Editing a minibinder against a zinc/iron-chelating domain-containing protein

The target is a zinc/iron-chelating domain-containing protein from Desulfosarcinaceae.

Target sequence: MTAPLSAIPWNTPALWCEANASLADALRTHWSALAGNHRQARQARRLLESIFPRMDILCEQACPACTDVCCQRAWVWADFRDLLFFHLAGIPPPERQLLSQPGDHCRYAGPDGCRLERLQRPFVCTWYLCPAQMRHLRQTPAEMKKVSESLQLIKRLRREMEASFIEAVA

Starting binder, the first parent: MKKKRKRRRRRTKRRRKILFYALESLIARIESVVEFFKLNGDDDDDSAEEIEKYIRDFRKRFIFLIARFFAIQ

This is the structural model for those sequences.
């Protein structure tokens, strides 16, 4: 077995704190150049909030009988686009990165579900719909279209916010 | 003159740190997301299309961030 190919970014409290402090500092330093970024973050937040009720319904339909908990996945952690979104939208980041190492269980997985508010979750935790949730969503094609279009627009906003932020501060 | 050089060095350090966070996150994400698609995209065209879109986004991000990193050297 060779050395690990990936580490979870900012996976200690010190690294997590430093990354978030650095973003907060960059936002303060470049405040005047970031009005467009803040507008895009508000739009992404509104889109997320618009689909959360449907996500709650899908979870109620699929999760009580589930034996394959999504929070066991190796991709359940906050990336740079997530941290940027939290700071631009005024959302307090989680106290720690969700995973310490690949293969760990998410530290916010509780016996009654996720301990994070939906806005505090990484985008992958909203974007991922398990097979059971997809089966239920397919029964309502209009809602499936609305959720899909909203997720695509959020993905575009996340891409654009990162690019313009980097251009402004880096 | 000394004040201007100190400000440029701090700005360059901040720029490098931000770019490094973005690059670190991007590289780590591609490994876990590719594994995710391998586990969950076993038989439909929508999964293949999503993988292709993700790879195109990754390429554009990587080239963009690398170009910015070298521009501030």
């Amino acid at each position: 077995m060779t050395a690990p190919l990936s580490a979870i970014p900012w996976n200690t409290p010190a690294l997590w704190c430093e990354a978030n402090a650095s973003l907060a500092d960059a936002l303060r330093t470049h405040w005047s150049a970031l009005a467009g970024n803040h507008r895009q973050a508000r739009q992404a937040r509104r889109l997320l909030e618009s689909i959360f009720p449907r996500m709650d319904i899908l979870c109620e339909q699929a999760c009580p009988a589930c034996t394959d908990v999504c929070c066991q996945r190796a991709w359940v952690w906050a990336d740079f686009r997530d941290l940027l979104f939290f700071h631009l939208a005024g959302i307090p980041p989680p106290e720690r990165q969700l995973l310490s190492q690949p293969g760990d269980h998410c530290r916010y997985a509780g016996p009654d579900g996720c301990r994070l508010e939906r806005l505090q979750r990484p985008f992958v935790c909203t974007w991922y719909l398990c097979p059971a949730q997809m089966r239920h969503l397919r029964q309502t094609p209009a809602e499936m279209k609305k959720v899909s279009e909203s997720l695509q627009l959020i993905k575009r906003l996340r891409r654009e916010m990162e690019a313009s932020f980097i251009e402004a501060v880096a | 003159m000394k004040k201007k050089r100190k400000r440029r060095r701090r700005r360059t350090k901040r720029r490098r740190k931000i770019l490094f966070y973005a690059l670190e996150s991007l590289i780590a994400r591609i490994e876990s997301v590719v594994e995710f698609f391998k586990l969950n995209g076993d038989d439909d065209d929508d999964s293949a299309e999503e993988i292709e879109k993700y790879i195109r986004d990754f390429r554009k991000r990587f080239i963009f961030l690398i170009a910015r990193f070298f521009a501030i050297q």

All structures and binding changes here come from a prediction model, not from measurement.

Problem. Suppose the binder has lysine in place of Tyr21, alanine in place of Glu24, tyrosine in place of Glu31 and leucine in place of Phe64. In the first helix, Tyr21 rests against target Trp10, Ala19, Ser22 and Phe80, Glu24 touches target Pro9, and Glu31 hydrogen-bonds to target Ser6. In the second, Phe64 covers target Ala163, Ile166 and Glu167. Is predicted binding poorer?

Solution. Yes, far poorer, with no reliable placement on the target. Putting lysine's charge among aromatic rings may be costly, but the four edits cannot be separated.

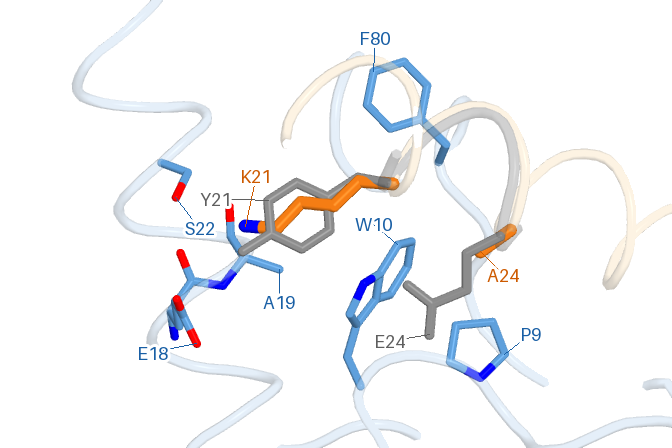
Lysine in place of Tyr21 and alanine in place of Glu24, overlaid on the parent's pose near target Pro9, Trp10 and Phe80, with old side chains gray, new ones orange and target residues blue. Each close-up shows one of several predicted models, with close polar atoms joined by dashes; the text counts only contacts that most of the models share.

Problem. The binder takes tyrosine in place of Arg14, glutamate in place of Leu19 and isoleucine in place of Leu65. Arg14 touches target Thr29, both leucines meet target Ile166, and Leu19 also reaches target Ala170. Does the modelled association weaken or strengthen?

Solution. It weakens greatly, leaving no dependable pose. Glutamate plausibly suits the nonpolar patch around target Ile166 poorly.

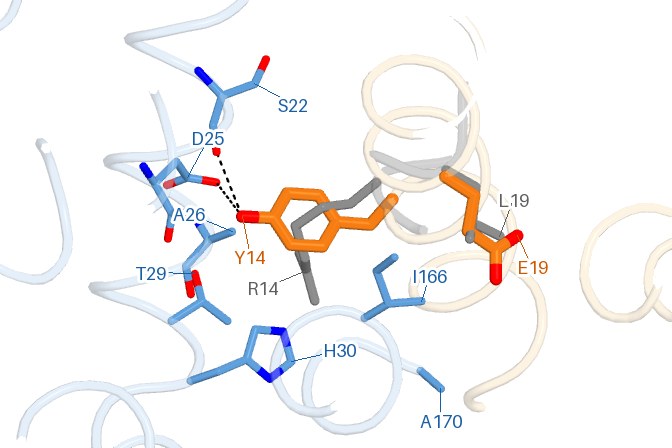
Tyrosine in place of Arg14 and glutamate in place of Leu19, near target Thr29, Ile166 and Ala170.

Problem. Consider leucine in place of Tyr21, methionine in place of Arg29, tryptophan in place of Phe64 and valine in place of Ile72. Binder Arg29 forms a salt bridge with target Asp79 and hydrogen-bonds to the backbone of target Trp75 and Trp77, while Ile72, in a loop, grazes target Ala170. Is this a better predicted binder than the parent?

Solution. No, they are on par, and the parent stays. Binder Leu21 keeps target Trp10, Ala19 and Phe80, Trp64 keeps target Ala163 and Ile166, and Met29 lies against target Trp77 and Asp79 without polar bonds. Preserved packing may be enough.

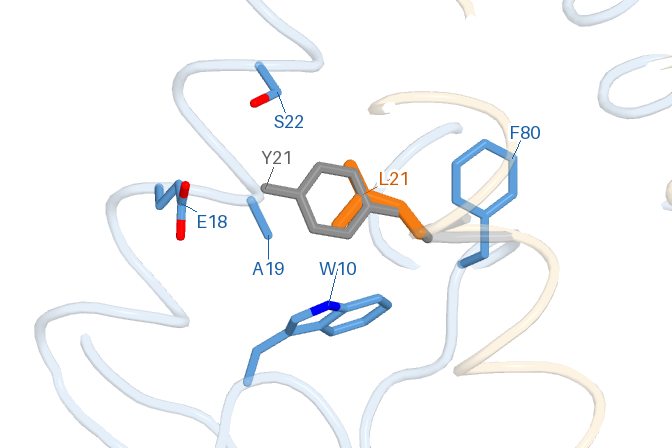
Leucine in place of Tyr21, beside target Trp10, Ala19 and Phe80.

Problem. Suppose the binder has lysine in place of Arg14, beside target Thr29, and glutamine in place of Leu19, on target Ile166 and Ala170. Is predicted binding poorer?

Solution. Yes, poorer. Binder Lys14 pairs with target Asp25, but Gln19 loses target Ala170. Binder Arg68 also trades its hydrogen bonds to the backbone of target Glu167 and Ala170 for a salt bridge with Glu167. A polar residue at 19 probably loosens this corner.

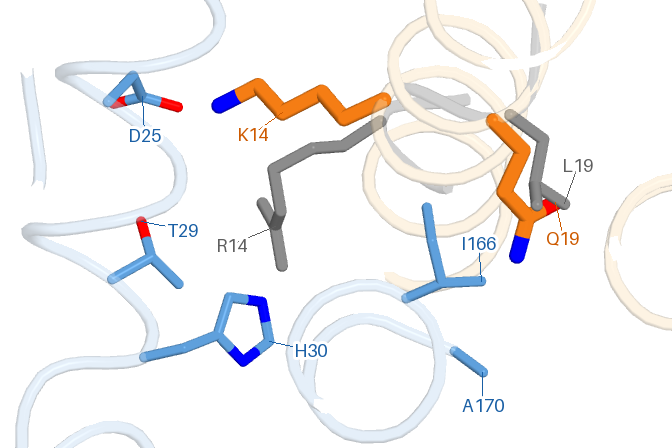
Lysine in place of Arg14 and glutamine in place of Leu19, near target Asp25, Ile166 and Ala170.

Problem. The binder takes methionine in place of Arg29, asparagine in place of Asp57 and leucine in place of Phe64. Arg29 pairs with target Asp79, Asp57 pairs with target Arg81, and Phe64 covers target Ile166. Does the modelled association weaken or strengthen?

Solution. It weakens greatly. Binder Met29 still touches target Trp77 and Asp79, but Asn57 and Leu64 make no lasting contact. Since Met29 appears in an earlier neutral variant, the lost salt bridge and packing of the second helix are likelier causes.

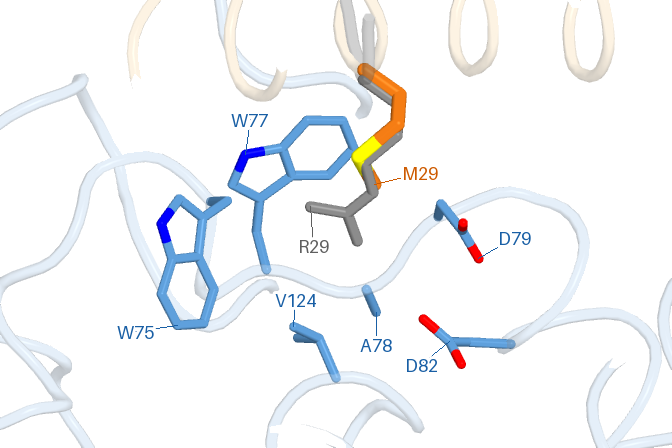
Methionine in place of Arg29, near target Trp75, Trp77 and Asp79.

Problem. Consider methionine in place of Glu24, alanine in place of Phe36, lysine in place of Glu50 and alanine in place of Leu65. Binder Phe36 nestles among target Trp75, Trp127 and Tyr128, Glu24 touches target Pro9, Leu65 touches target Ile166, and Glu50 has no regular partner. Is this a better predicted binder?

Solution. No, it is much poorer, with no trustworthy pose. The two alanines remove considerable nonpolar surface, a likely cost.

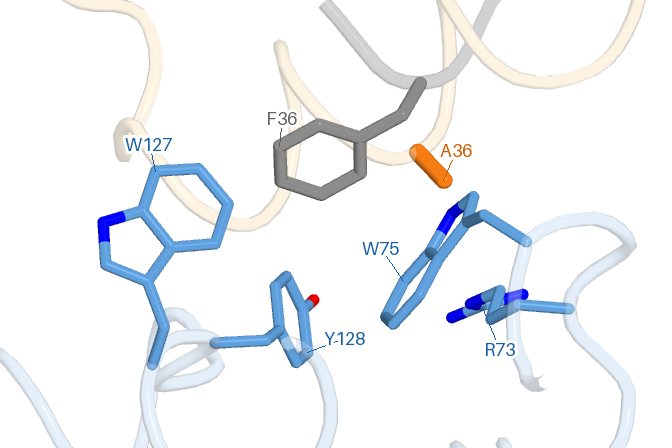
Alanine in place of Phe36, overlaid on the parent's pose near target Trp75, Trp127 and Tyr128.

Problem. Suppose the binder has lysine in place of Arg15, glutamine in place of Arg29 and glutamate in place of Asp42. Arg15 touches target Ala170, Arg29 bonds to target Trp75, Trp77 and Asp79, and Asp42 sits in a loop without a partner. Is predicted binding poorer?

Solution. No, better, and this variant becomes the parent. Binder Lys15 adds target Val169, Gln29 lies against target Trp77 and hydrogen-bonds to Asp79, and Glu42 stays unengaged. Binder Ser32 gains a hydrogen bond to target Trp77. Glutamine may fit the target's loop more comfortably while keeping a polar link, though no edit is isolated.

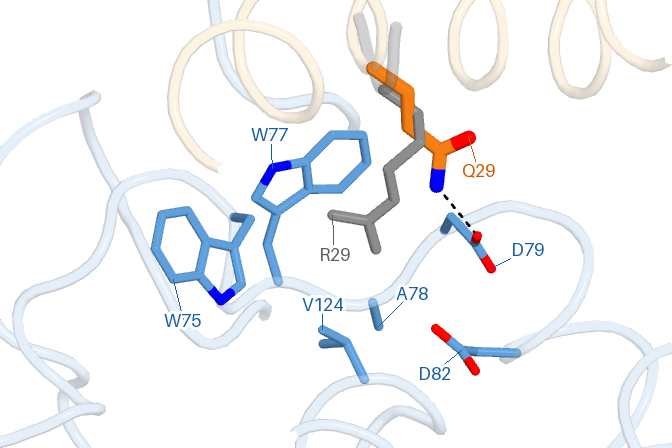
Glutamine in place of Arg29, near target Trp75, Trp77 and Asp79.

Problem. The binder takes alanine in place of Ser25, arginine in place of Glu31, valine in place of Glu35 and threonine in place of Leu65. Ser25 and Glu31 hydrogen-bond to the backbone of target Phe80 and Ser6 respectively, Glu35 brushes target Trp75, and Leu65 meets target Ile166. Does the modelled association weaken or strengthen?

Solution. It weakens sharply, and the binder's position becomes uncertain. Losing the serine hydroxyl, reversing a charge or shrinking Leu65 could each contribute.

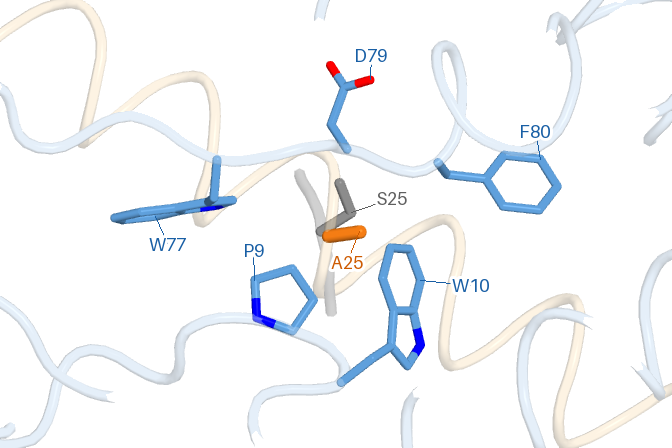
Alanine in place of Ser25, near target Trp10, Asp79 and Phe80.

Problem. Consider methionine in place of Ala28 and glutamine in place of Tyr54. Binder Ala28 fits against target Pro9 and Trp77, while Tyr54 has no stable target contact. Is this a better predicted binder?

Solution. No, it is poorer. Binder Met28 adds target Ala7 and Ile8, and Gln54 skims target Trp127. The added contacts do not explain the loss; methionine may crowd a space suited to alanine.

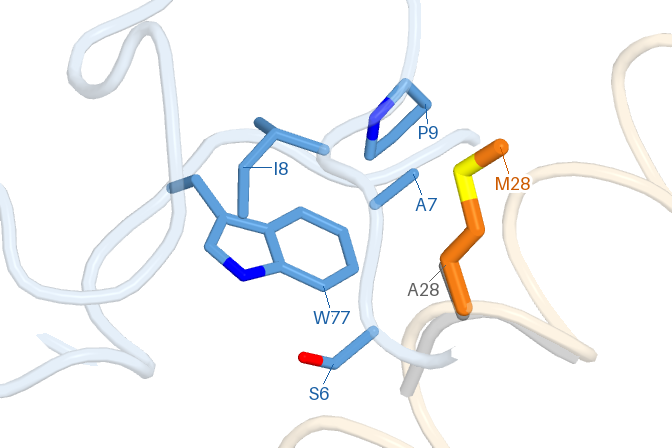
Methionine in place of Ala28, near target Ala7, Ile8, Pro9 and Trp77.

Problem. Suppose the binder has valine in place of Ile18, arginine in place of Ser32, leucine in place of Phe64 and tryptophan in place of Leu65. Ile18 touches target Ser22, Ser32 hydrogen-bonds to target Ala74 and Trp77, and Phe64 and Leu65 share target Ile166. Is predicted binding poorer?

Solution. Yes, far poorer, and no convincing complex emerges. Arginine and tryptophan may be too bulky here, and Leu64 has accompanied large losses before.

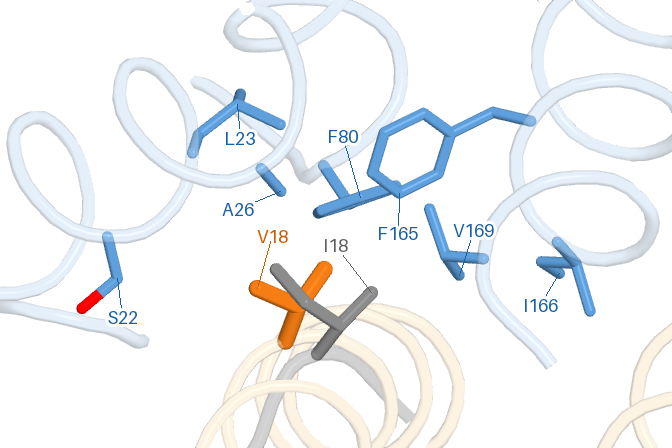
Valine in place of Ile18, near target Ser22, Leu23 and Ala26.

Problem. The binder takes glutamine in place of Ser32, which bonds to target Ala74 and Trp77, and isoleucine in place of Phe36, which meets target Trp75, Trp127 and Tyr128. Does the modelled association weaken or strengthen?

Solution. It does neither, so the parent stays. Binder Gln32 hydrogen-bonds to the backbone of target Trp75, and Ile36 exchanges target Trp75 for Val124 while keeping the other two rings. A sizeable aliphatic residue apparently can serve at 36.

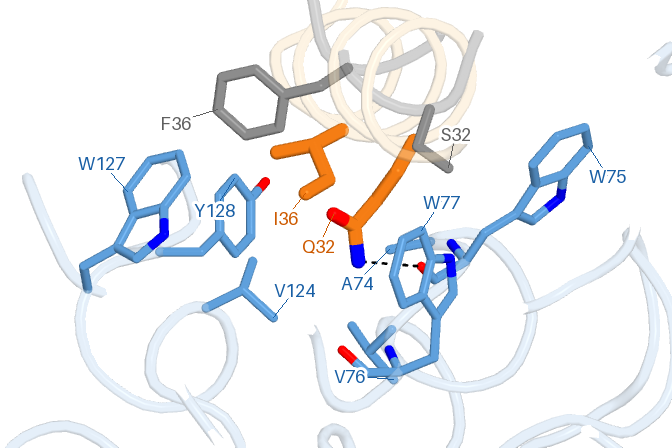
Glutamine in place of Ser32 and isoleucine in place of Phe36, near target Trp75, Val124, Trp127 and Tyr128.

Problem. Consider serine in place of Ile18, phenylalanine in place of Leu19, tyrosine in place of Gln29 and glycine in place of Asn40. Binder Ile18 touches target Ser22, Leu19 meets target Ile166 and Ala170, and Gln29 and Asn40 hydrogen-bond to target Asp79 and Tyr128 respectively. Is this a better predicted binder?

Solution. No, it is much poorer and cannot be placed reliably. The new rings may not fit, and serine and glycine may destabilize the first helix.

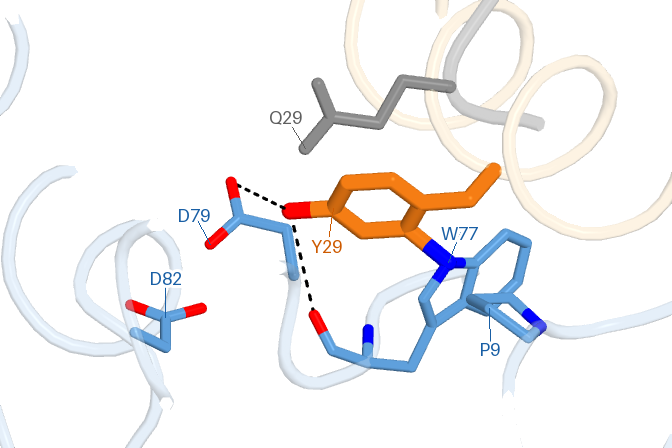
Tyrosine in place of Gln29, near target Trp77 and Asp79.

Problem. Suppose the binder has glutamine in place of Glu24 and methionine in place of Leu39. Glu24 touches target Pro9 and, in this parent, hydrogen-bonds to target Trp10; Leu39 rests on target Trp75. Is predicted binding poorer?

Solution. No, about as good as before, and the parent is kept. Binder Gln24 retains both contacts, suggesting the charge is unnecessary, while Met39 shifts to target Arg73.

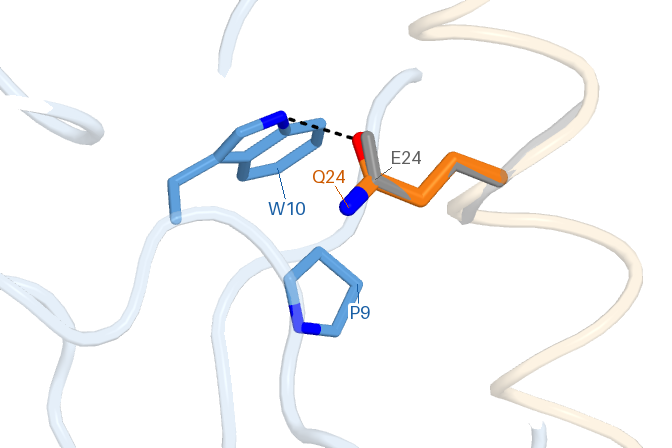
Glutamine in place of Glu24, beside target Pro9 and Trp10.

Problem. The binder takes leucine in place of Tyr21, which lies by target Trp10 and Phe80, and lysine in place of Arg68, which bonds to the backbone of target Glu167 and Ala170. Does the modelled association weaken or strengthen?

Solution. Neither, and the parent is unchanged. Binder Leu21 again gives up only target Ser22, while Lys68 replaces the backbone bonds with a salt bridge to target Glu167, perhaps an even trade.

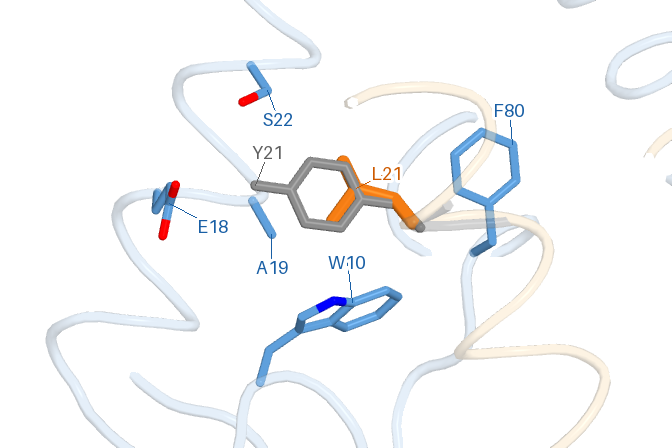
Leucine in place of Tyr21, near target Trp10, Ser22 and Phe80.

Problem. Consider serine in place of Lys2, lysine in place of Arg14, leucine in place of Tyr21 and glutamine in place of Glu24. Binder Lys2 lies in a loop without a partner, Arg14 now pairs with target Asp25, and Tyr21 and Glu24 both meet target Trp10. Is this a better predicted binder?

Solution. Yes, and all four edits carry forward into the new parent. Binder Lys14 keeps the salt bridge, Leu21 and Gln24 behave as before, Ser2 stays free, and Lys17 gains packing against target Glu18. Such similar contacts leave the gain largely unexplained. Lys14's presence here does point to Gln19 as the earlier liability.

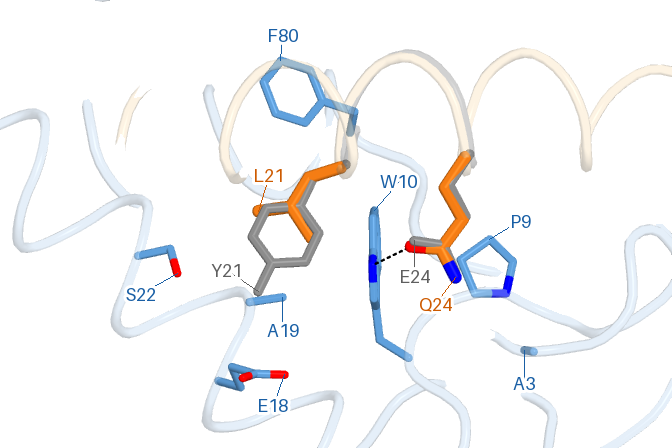
Leucine in place of Tyr21 and glutamine in place of Glu24, near target Pro9, Trp10 and Phe80.

Problem. Suppose the binder has methionine in place of Ala28, against target Pro9 and Trp77, and glutamine in place of Ser32, bonded to target Ala74 and Trp77. Is predicted binding poorer?

Solution. Yes, poorer. Binder Met28 adds target Ser6, and Gln32 bonds to the backbone of target Trp75 instead. Gln32 appears in a neutral variant, whereas both Met28 variants decline, which supports crowding at 28.

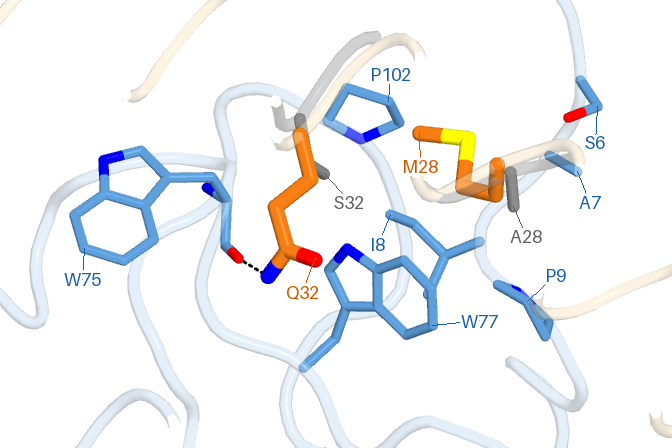
Methionine in place of Ala28 and glutamine in place of Ser32, near target Ser6, Pro9, Trp75 and Trp77.

Problem. The binder takes methionine in place of Ala22, valine in place of Gln29, tyrosine in place of Arg61 and valine in place of Phe64. Ala22 touches target Phe80, Gln29 bonds to target Asp79, Arg61 pairs with target Glu162 despite target Arg81 nearby, and Phe64 covers target Ile166. Does the modelled association weaken or strengthen?

Solution. It weakens greatly, without a credible pose. Crowding at 22, lost polar bonds and valine's short reach are all possible causes.

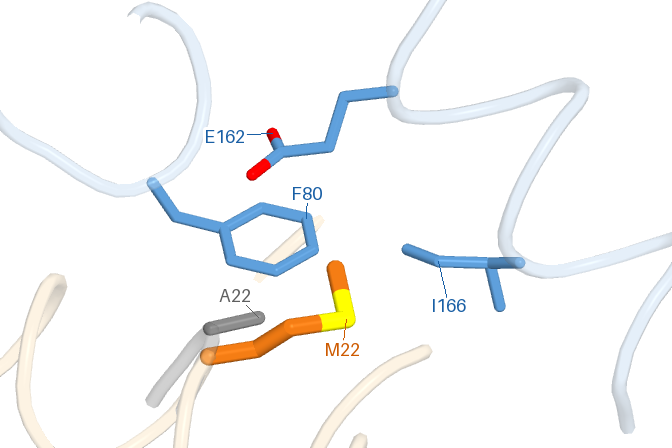
Methionine in place of Ala22, near target Phe80, Glu162 and Ile166.

Problem. Consider arginine in place of Phe64, which covers target Ala163, Ile166 and Glu167, and lysine in place of Arg68, which bonds to the backbone of target Glu167 and Ala170. Is this a better predicted binder?

Solution. Yes, and both edits are kept. Both new side chains lie against target Ile166 and form salt bridges with Glu167. Binder Arg64 retains target Ala163, and Lys68 bonds to the backbone of Ala170. Their long stems probably supply packing while their tips complement the acid. Lys68 appears in an earlier neutral variant, so Arg64 or the pairing may account for the gain.

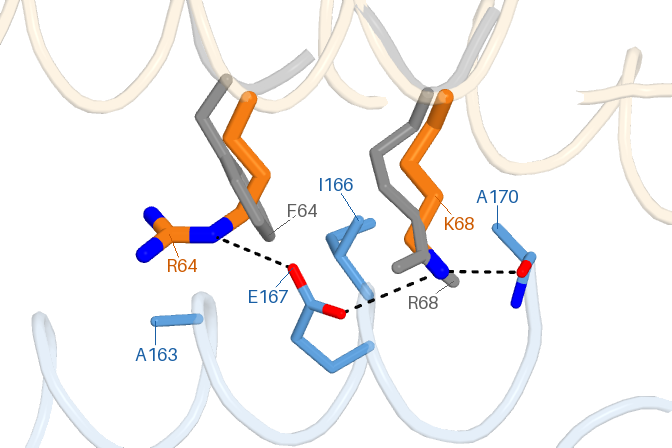
Arginine in place of Phe64 and lysine in place of Arg68, near target Ala163, Ile166, Glu167 and Ala170.

This variant is the best overall, predicted to bind far better than the start, with a confidently modelled interface.

Final binder: MSKKRKRRRRRTKKKRKILFLALQSLIAQIESVVEFFKLNGEDDDDSAEEIEKYIRDFRKRFIRLIAKFFAIQ

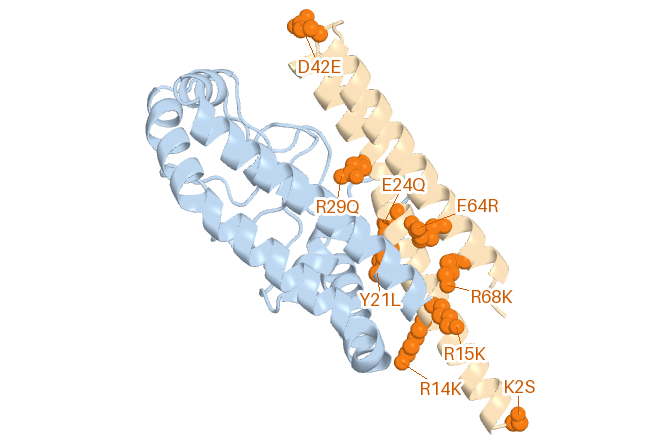
The final complex, with the target pale blue, the binder pale orange and side chains that differ from the start as orange spheres.

The predictions favor nonpolar packing bordered by matched polar groups, although combined edits make each preference an inference. On the binder's first helix, they favor leucine at 19 against target Ile166 and Ala170, leucine or tyrosine at 21 by target Trp10 and Phe80, and phenylalanine or isoleucine at 36 by target Trp127 and Tyr128. Small residues suit 22, 25 and 28. Glutamine at 29 and serine at 25 and 32 hydrogen-bond to the target's loop from Ala74 to Phe80.

On the second helix, they favor leucine at 65, aspartate at 57 facing target Arg81, arginine at 61 facing target Glu162, and long positive side chains at 64 and 68 that cover target Ile166 and reach Glu167. They disfavor polar residues at 19, methionine at 28, leucine or valine at 64, and replacing Leu65.